# Side-chain replacements in a minibinder against PTS glucose transporter subunit IIA

Target, PTS glucose transporter subunit IIA from Bacillota: MNNRISDVTTNSNLTKIKQKTHKLSVFSPIKGEIIPLSEVADEAFAMEILGKGVGIILSEGLVVAPVDGIITTLFPTLHAIGITSNDGVELLIHVGLDTVQLDGEGFNAFVKQGDNVIQGQKLLKFDIEKIQKAGYSITTPVVVTNTASYLSVVKESVQSIEGGDLLLTITVS

Starting minibinder, 83 residues: PDERALEEFKQDFLRDVFYYYKIDPAKVRLELDVRADGGNEAELIYTIIVGDEEAEVVIKYKRGKFFALLYDENGHLIDFKER

Folding the sequences together gives this model.
């Protein structure tokens, strides 16, 4: 029965009680400059086909774990890694754009698919100069691939970020 | 969208997936689970069945572009392509 209290009791302040939510944190896996995801030069990311998130223009060749969780997908070419947090947040970190075409050259992993990881743990290293000399963008999308499960995914309002700093706040109903 | 182009994109993507993962196409059963068309957009969801293993492929057409997303049986994204 959806009986509105404000219609019956006229205690309107009670109808303004905010719906209970909680928040989950995603920390930056990389150091660089944050750009809106819509500005990433790859439409699968920019159109949010793969979820909400941000782009980061890399300044270091190191990816660290953005959350405590498990490595759910380690792409064979090591340019991208999928992580599921202990709270169920599914993340994709995609180093550069079109970098699958490097076929793993210049990428090294510290982890394997299925590994448990803790936030800040080293995941991947790569050579930024090799990526750029090969003609690929170093813009790196970080996206929540299960965005539809959440009320919101909101990026931090900062221009520059360090690995391990707060990057995204996710609101869960 | 053009049905021929959609089918060609799907077939091209699946061919690459089967090659990469060493899957014999003759052992594959493909089941269309969802088809949603609306104007100049489309979304098709297929289950790929190989033996006792399953995967899901989502084919999308939006704003003149094709997208393919491949998920393992636990729902984790393991590949994607655009055209």
């Amino acid at each position: 029965m959806n009986n509105r209290i404000s219609d019956v009791t006229t205690n309107s302040n009670l109808t303004k009680i905010k719906q209970k939510t909680h928040k989950l944190s995603v920390f930056s896996p990389i150091k660089g400059e944050i750009i809106p995801l819509s500005e990433v030069a790859d439409e699968a990311f920019a159109m949010e086909i793969l979820g909400k998130g941000v782009g980061i223009i890399l300044s270091e060749g190191l990816v660290v774990a953005p959350v405590d969780g498990i490595i759910t997908t380690l792409f064979p070419t090591l340019h991208a890694i999928g992580i599921t947090s202990n709270d169920g947040v599914e993340l994709l970190i995609h180093v550069g754009l079109d970098t699958v075409q490097l076929d793993g050259e210049g990428f090294n992993a510290f982890v394997k698919q299925g590994d448990n990881v803790i936030q800040g743990q080293k995941l991947l290293k790569f050579d930024i100069e090799k990526i750029q000399k090969a003609g690929y963008s170093i813009t790196t999308p970080v996206v929540v691939t299960n965005t539809a499960s959440y009320l919101s995914v909101v990026k931090e309002s900062v221009q520059s970020i360090e690995g391990g700093d707060l990057l995204l706040t996710i609101t869960v109903s | 969208p053009d049905e021929r182009a959609l089918e060609e994109f799907k077939q091209d993507f699946l061919r690459d997936v089967f090659y990469y993962y060493k899957i014999d196409p003759a052992k594959v059963r493909l089941e269309l689970d969802v088809r949603a068309d609306g104007g100049n957009e489309a979304e098709l969801i297929y289950t790929i069945i190989v033996g006792d293993e399953e995967a899901e492929v989502v084919i999308k057409y939006k704003r003149g572009k094709f997208f393919a997303l491949l998920y393992d049986e636990n729902g984790h994204l393991i590949d994607f392509k655009e055209r």

The target site had a hydrophobic patch (A44, F45, M47, I49, L50) bordered by acidic D42 and E43, and extended across T72 and T73 to the loop around P76. Every structure and binding outcome here was computed rather than measured. Each trial was made on, and compared with, the best design so far, called the template.

## 1. E82S

Binder E82, on strand 5, hydrogen-bonded to the backbone of target A44 and lay near D42 and E43. With E82S engineered in, the target was predicted to find the binder a far tighter partner, and this became the template.

S82 hydrogen-bonded to target D42 and sat against A44. On binder helix 1, Y19 gained a hydrogen bond to target D103, and Y20 moved from target P76 to T77 and V100. A small, neutral donor probably suited this acidic edge, where glutamate faced charge repulsion.

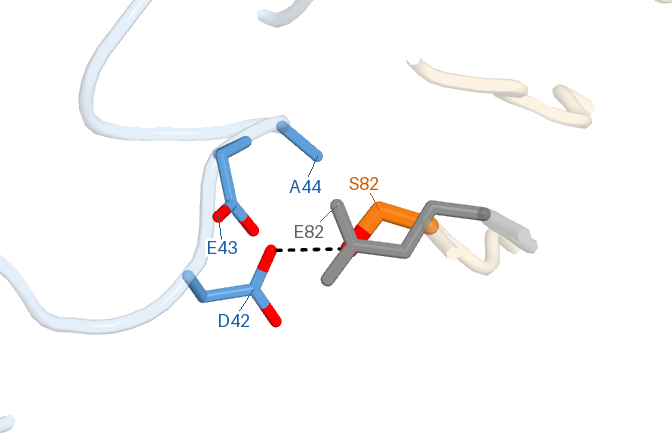
E82S beside target D42, E43 and A44, with the old side chain gray, the new one orange and target residues blue. Only one of the repeated predictions is pictured each time, with dashes for its possible hydrogen bonds; some don't hold up in repeat predictions, and the text doesn't count them.

## 2. L77I

Binder loop residue L77 touched target L50 and made a backbone hydrogen bond to T73. The prediction placed L77I above the template, and it was carried forward.

I77 kept both interactions and also reached target L92, while binder H76 picked up target E90. Branching closer to the backbone may have fitted this hydrophobic surface better.

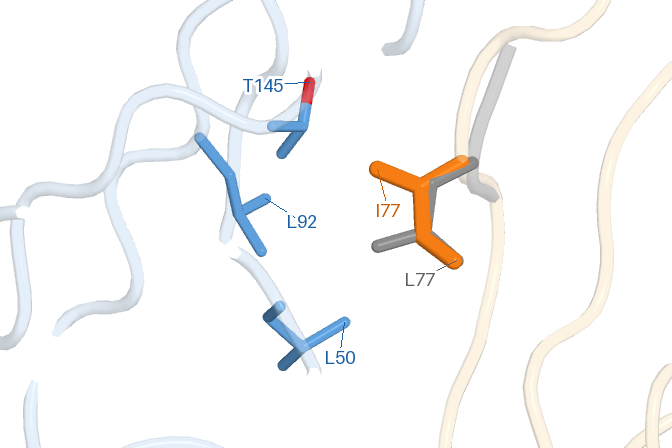
L77I with target L50, L92 and T145.

## 3. F80V

Binder F80, on strand 5, lay against target A44, F45, L50 and H94. Carrying F80V, the design was expected to bind far more weakly than the template.

V80 reached only L50, and binder Y19 lost its hydrogen bond to target D103. Valine was hydrophobic too, but apparently too short to cover the surface that the ring had spanned.

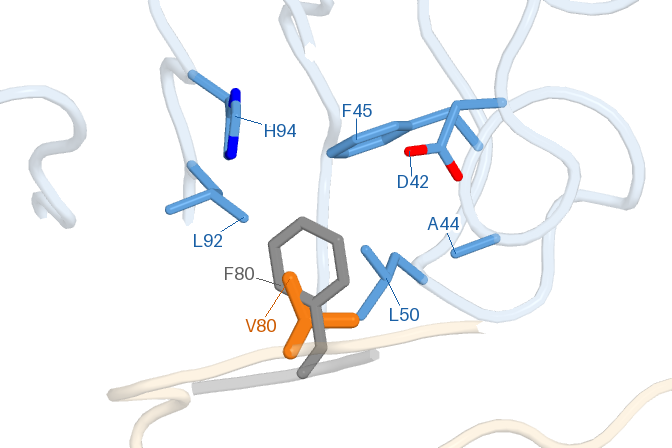
F80V with target D42, A44, F45, L50, L92 and H94.

## 4. F67Y

Binder F67, on strand 4, contacted target E43, A44, M47 and I49. Following F67Y, the modelled complex was much less stable, so the template stood.

Y67 kept the other contacts but lost M47, as did binder K62. The added hydroxyl may have been hard to accommodate in a largely nonpolar spot, where it would have to shed water.

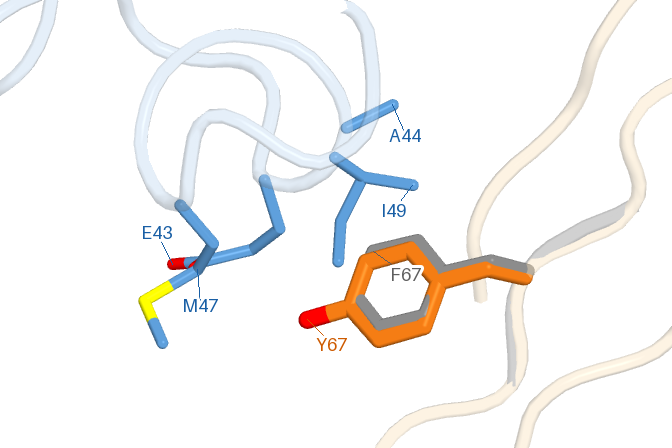
F67Y with target E43, A44, M47 and I49.

## 5. I78V

Binder I78, on strand 5, rested on target T73. With I78V swapped in, predicted binding ended up much like the template's, and I78 was retained.

V78 still touched T73, suggesting that isoleucine's extra carbon contributed little.

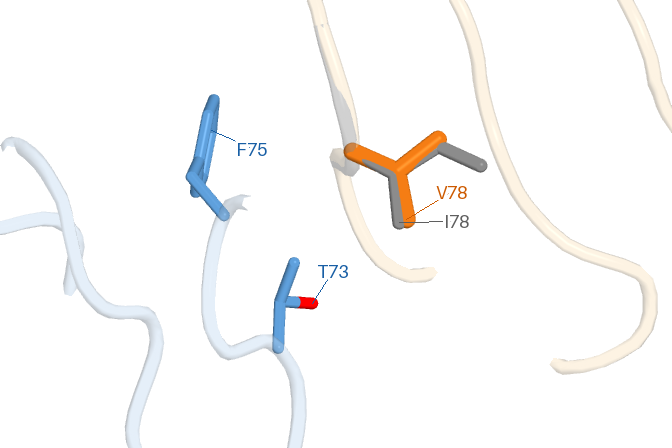
I78V with target T73 and F75.

## 6. Y20D

Binder Y20, on helix 1, leaned on target T77 and V100. Once Y20D was built in, the target had a far looser partner in the prediction, and the replacement was dropped.

D20 made no lasting contact. Binder Y19, Y21 and H76 also lost target D103, P76 and E90, respectively. A short, charged side chain probably could not replace the ring's packing, which seemed to support neighbouring contacts too.

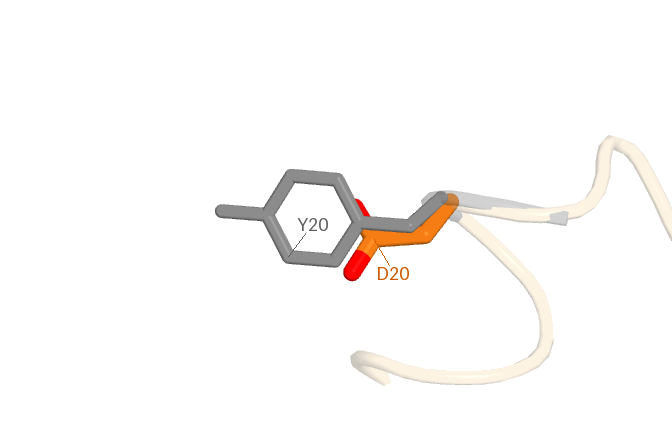
Y20D with the old binder laid onto the new pose and no target residue near enough to draw.

## 7. F67P

This replacement put proline where binder F67 met target E43, A44, M47 and I49. Modelling ranked F67P far below the template.

The binder could not be placed reliably, so there were no new contacts to interpret. Proline lacks a backbone NH and restricts backbone geometry, so it may have disrupted strand 4 as well as removing the aromatic surface.

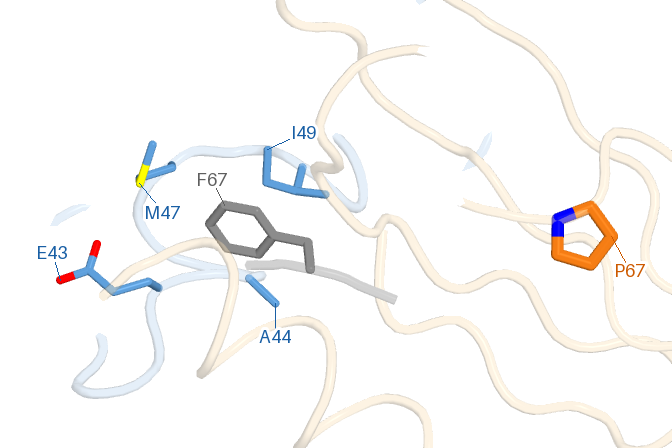
F67P laid onto the template's pose, with target E43, A44, M47 and I49.

## 8. I77K

Binder I77 touched target L50 and L92, with a backbone hydrogen bond to T73. Bearing I77K, the design was predicted to be a much weaker binder, and I77 stayed.

No trustworthy binding arrangement emerged. A plausible cause was the cost of putting a charged amine against the target's leucines.

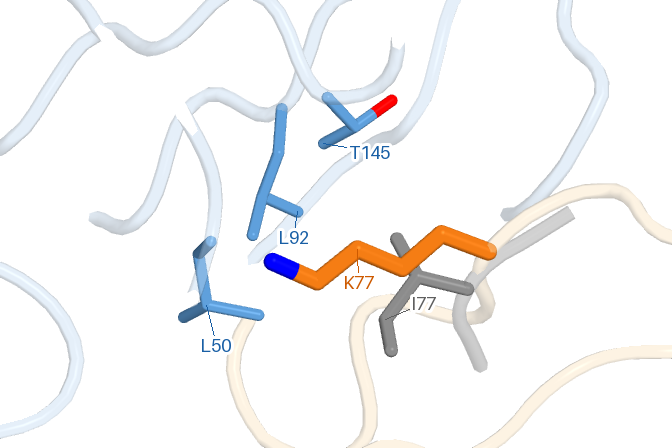
I77K laid onto the template's pose, with target L50, L92 and T145.

## 9. K65H

Binder K65, on strand 4, lay against target E43. After K65H, the computed complex was about equally stable, and the template kept K65.

H65 touched E43 and also M47. Histidine is mostly uncharged at neutral pH, so a full positive charge seemed dispensable here, though the added packing might have offset its loss.

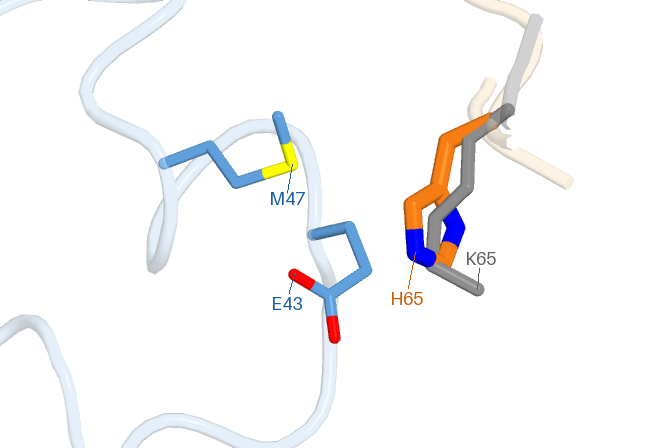
K65H with target E43 and M47.

## 10. Y20V

Here valine replaced binder Y20, which contacted target T77 and V100. Swapping in Y20V left predicted binding far weaker than the template's.

V20 had no consistent hold on the target, and binder Y19 lost its bond to target D103. Since nonpolar valine fared like aspartate, the shared problem was probably loss of the large ring's reach.

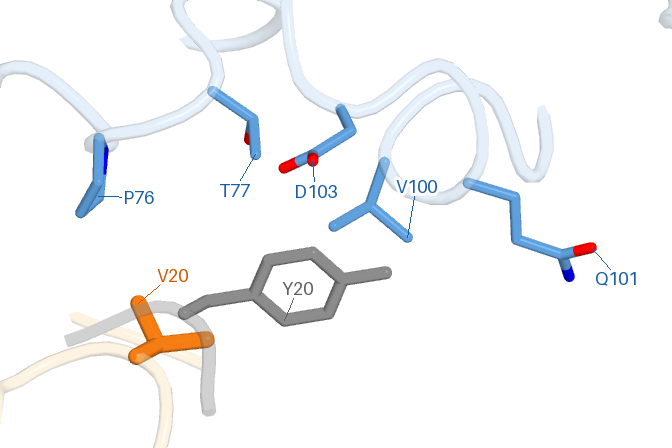
Y20V with target P76, T77, V100, Q101 and D103.

## 11. L69I + D72N

Binder L69, on strand 4, sat on target I49 and L50, while binder loop residue D72 only grazed target T72. With L69I + D72N introduced, the target was expected to find the binder a tighter partner, and both replacements entered the template.

I69 kept the same partners, and N72 just brushed target T73. Binder H76 traded target E90 for T73, while binder I77 gained target T145 and lost its backbone bond to T73. Better hydrophobic fit or less negative charge could have helped, but neither replacement was tested alone.

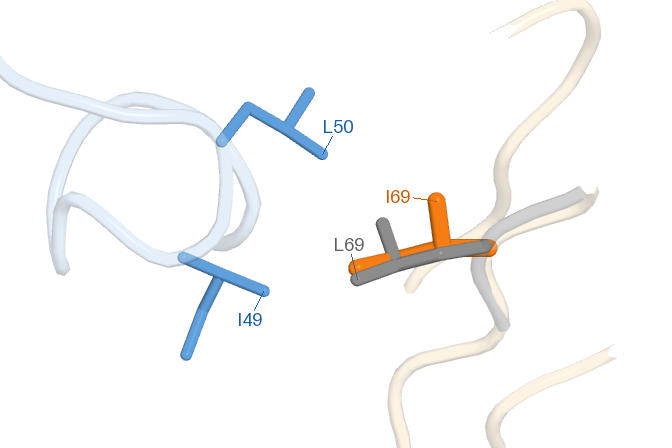
L69I with target I49 and L50.

## 12. A55G + F80H

Binder A55, on strand 3, had no persistent target contact, whereas F80 covered target A44, F45, L50 and H94. The calculation put A55G + F80H far below the template.

G55 likewise stayed out of the interface, and H80 held only F45 and L50. Binder I69, H76 and I77 lost packing with target I49, T73 and L50, respectively, although I77 regained its backbone bond to T73. The smaller, more polar ring may have suited the patch poorly, and glycine may have loosened the strand. Their effects could not be separated.

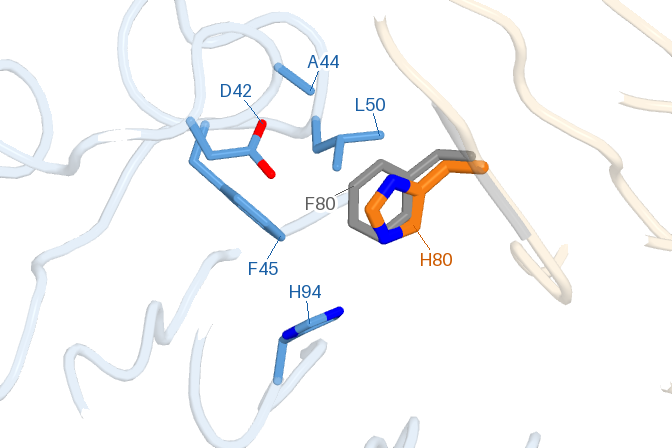
F80H with target D42, A44, F45, L50 and H94.

## 13. H76F + F80H

Binder loop residue H76 touched target T72 and T73, and F80 still spanned target A44, F45, L50 and H94. Carrying H76F + F80H, the binder had far lower predicted affinity, and neither replacement was kept.

The binder shifted on the target, with F76 touching only T72 and H80 only F45 and L50. Binder I77 lost target L50, and S82 lost its bond to target D42. Trials 3 and 12 made position 80 the natural suspect, but H76F could also have contributed.

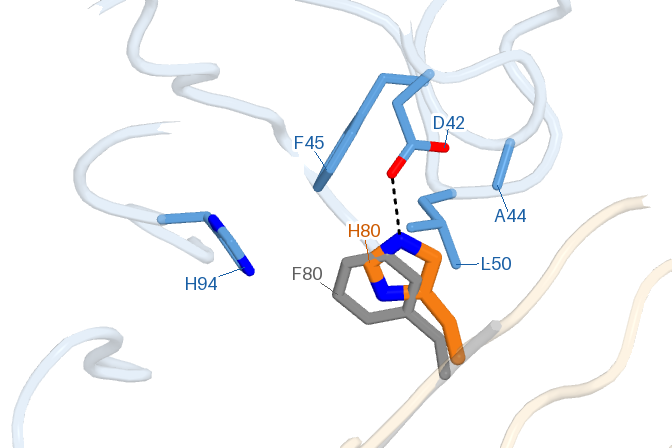
F80H in this variant, with target D42, A44, F45, L50 and H94.

## 14. F67A + H76Q

Binder F67 lay across target E43, A44, M47 and I49, and H76 across target T72 and T73. Following F67A + H76Q, the complex was modelled as far less stable than the template's.

A67 reached only I49, and Q76 only T72. Binder K60 and K65 gained target I49 and M47, respectively, but K65 lost its salt bridge to E43. Binder Y19 also lost target D103, and I69 lost I49. Removing the ring plausibly left a packing gap, though the share due to H76Q was unknown.

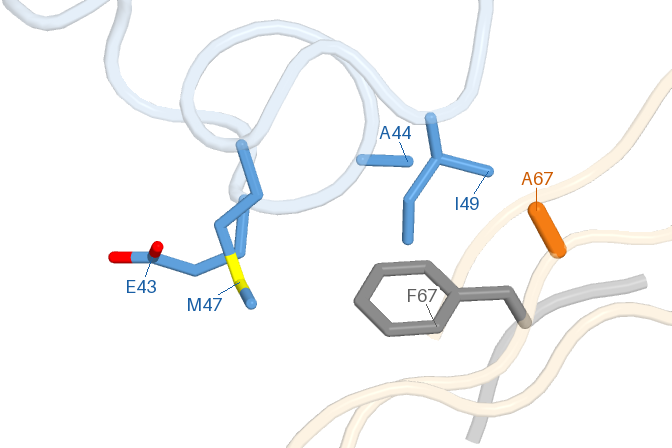
F67A with target E43, A44, M47 and I49.

## 15. Y21R + I77L

Binder Y21, on helix 1, touched target P76, and I77 touched target L50 and T145. With Y21R + I77L swapped in, the design was predicted to bind about as well as the template, which was retained.

R21 still lay on P76, while L77 exchanged the side-chain contacts for a backbone bond to target T73. Binder Y19, I69 and H76 lost target D103, I49 and T73, respectively. The contacts did not readily explain the level result, and the replacements may have offset each other.

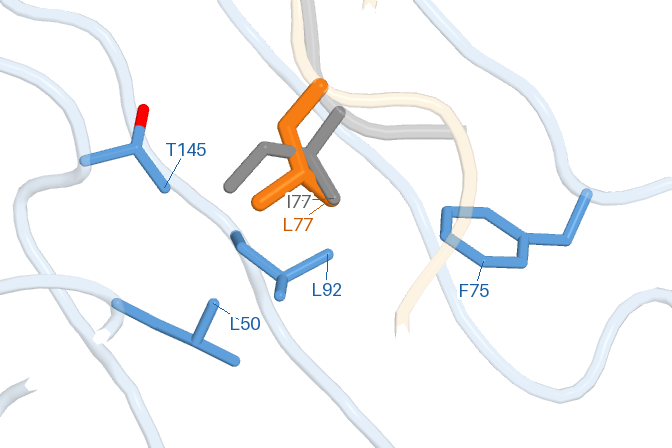
I77L with target L50, F75, L92 and T145.

## 16. I77L + S82Q

Binder I77 rested on target L50 and T145, while S82 hydrogen-bonded to target D42 and touched A44. With I77L + S82Q engineered in, the target was predicted to have a far looser partner, and the template stood.

L77 again made only the backbone bond to target T73. Q82 hydrogen-bonded to D42 and the A44 backbone, and binder K60 gained target I49. However, binder Y19 lost target D103, and Y20 lost target T77 and V100. Glutamine resembled the original E82 in length and in bonding to A44, and Y20 lacked those same contacts in both designs. That hinted that length mattered at position 82, although S82Q was not tested alone.

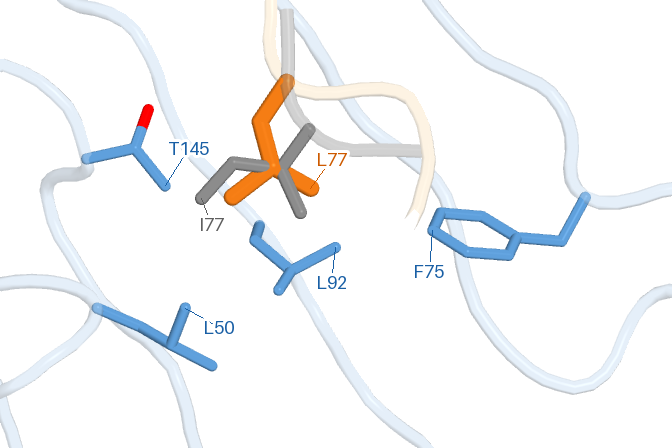
I77L in this variant, with target L50, F75, L92 and T145.

## The best design and what the target wants

The best design came from trial 11 and carried L69I + D72N + L77I + E82S. Its predicted binding was far better than the start's, and its interface was modelled with confidence.

Final sequence: PDERALEEFKQDFLRDVFYYYKIDPAKVRLELDVRADGGNEAELIYTIIVGDEEAEVVIKYKRGKFFAILYNENGHIIDFKSR

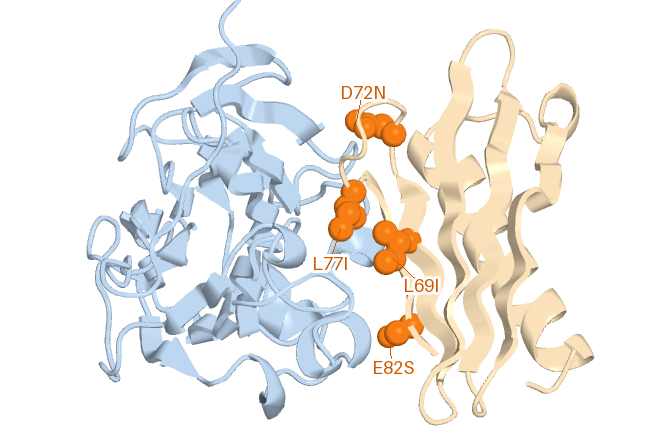
The whole final complex, with the target pale blue, the binder pale orange and side chains that differ from the start as orange spheres.

The predictions favored large aromatic side chains at the main contacts: binder F67 and F80 over the target's hydrophobic patch from A44 to L50, and binder Y20 against target T77 and V100. Beside target D42 and E43, they favored small, neutral serine at binder position 82. Near target L50, they preferred isoleucine at binder position 77, with I69 and N72 favored as a pair. Binder positions 65 and 78 were more forgiving, accepting histidine and valine, respectively.

On the binder, the predictions argued against short side chains at 20 or 80, tyrosine or proline at 67, lysine at 77 and glutamate at 82. A67, H80 and Q82 also deserved caution, though each appeared only alongside another replacement.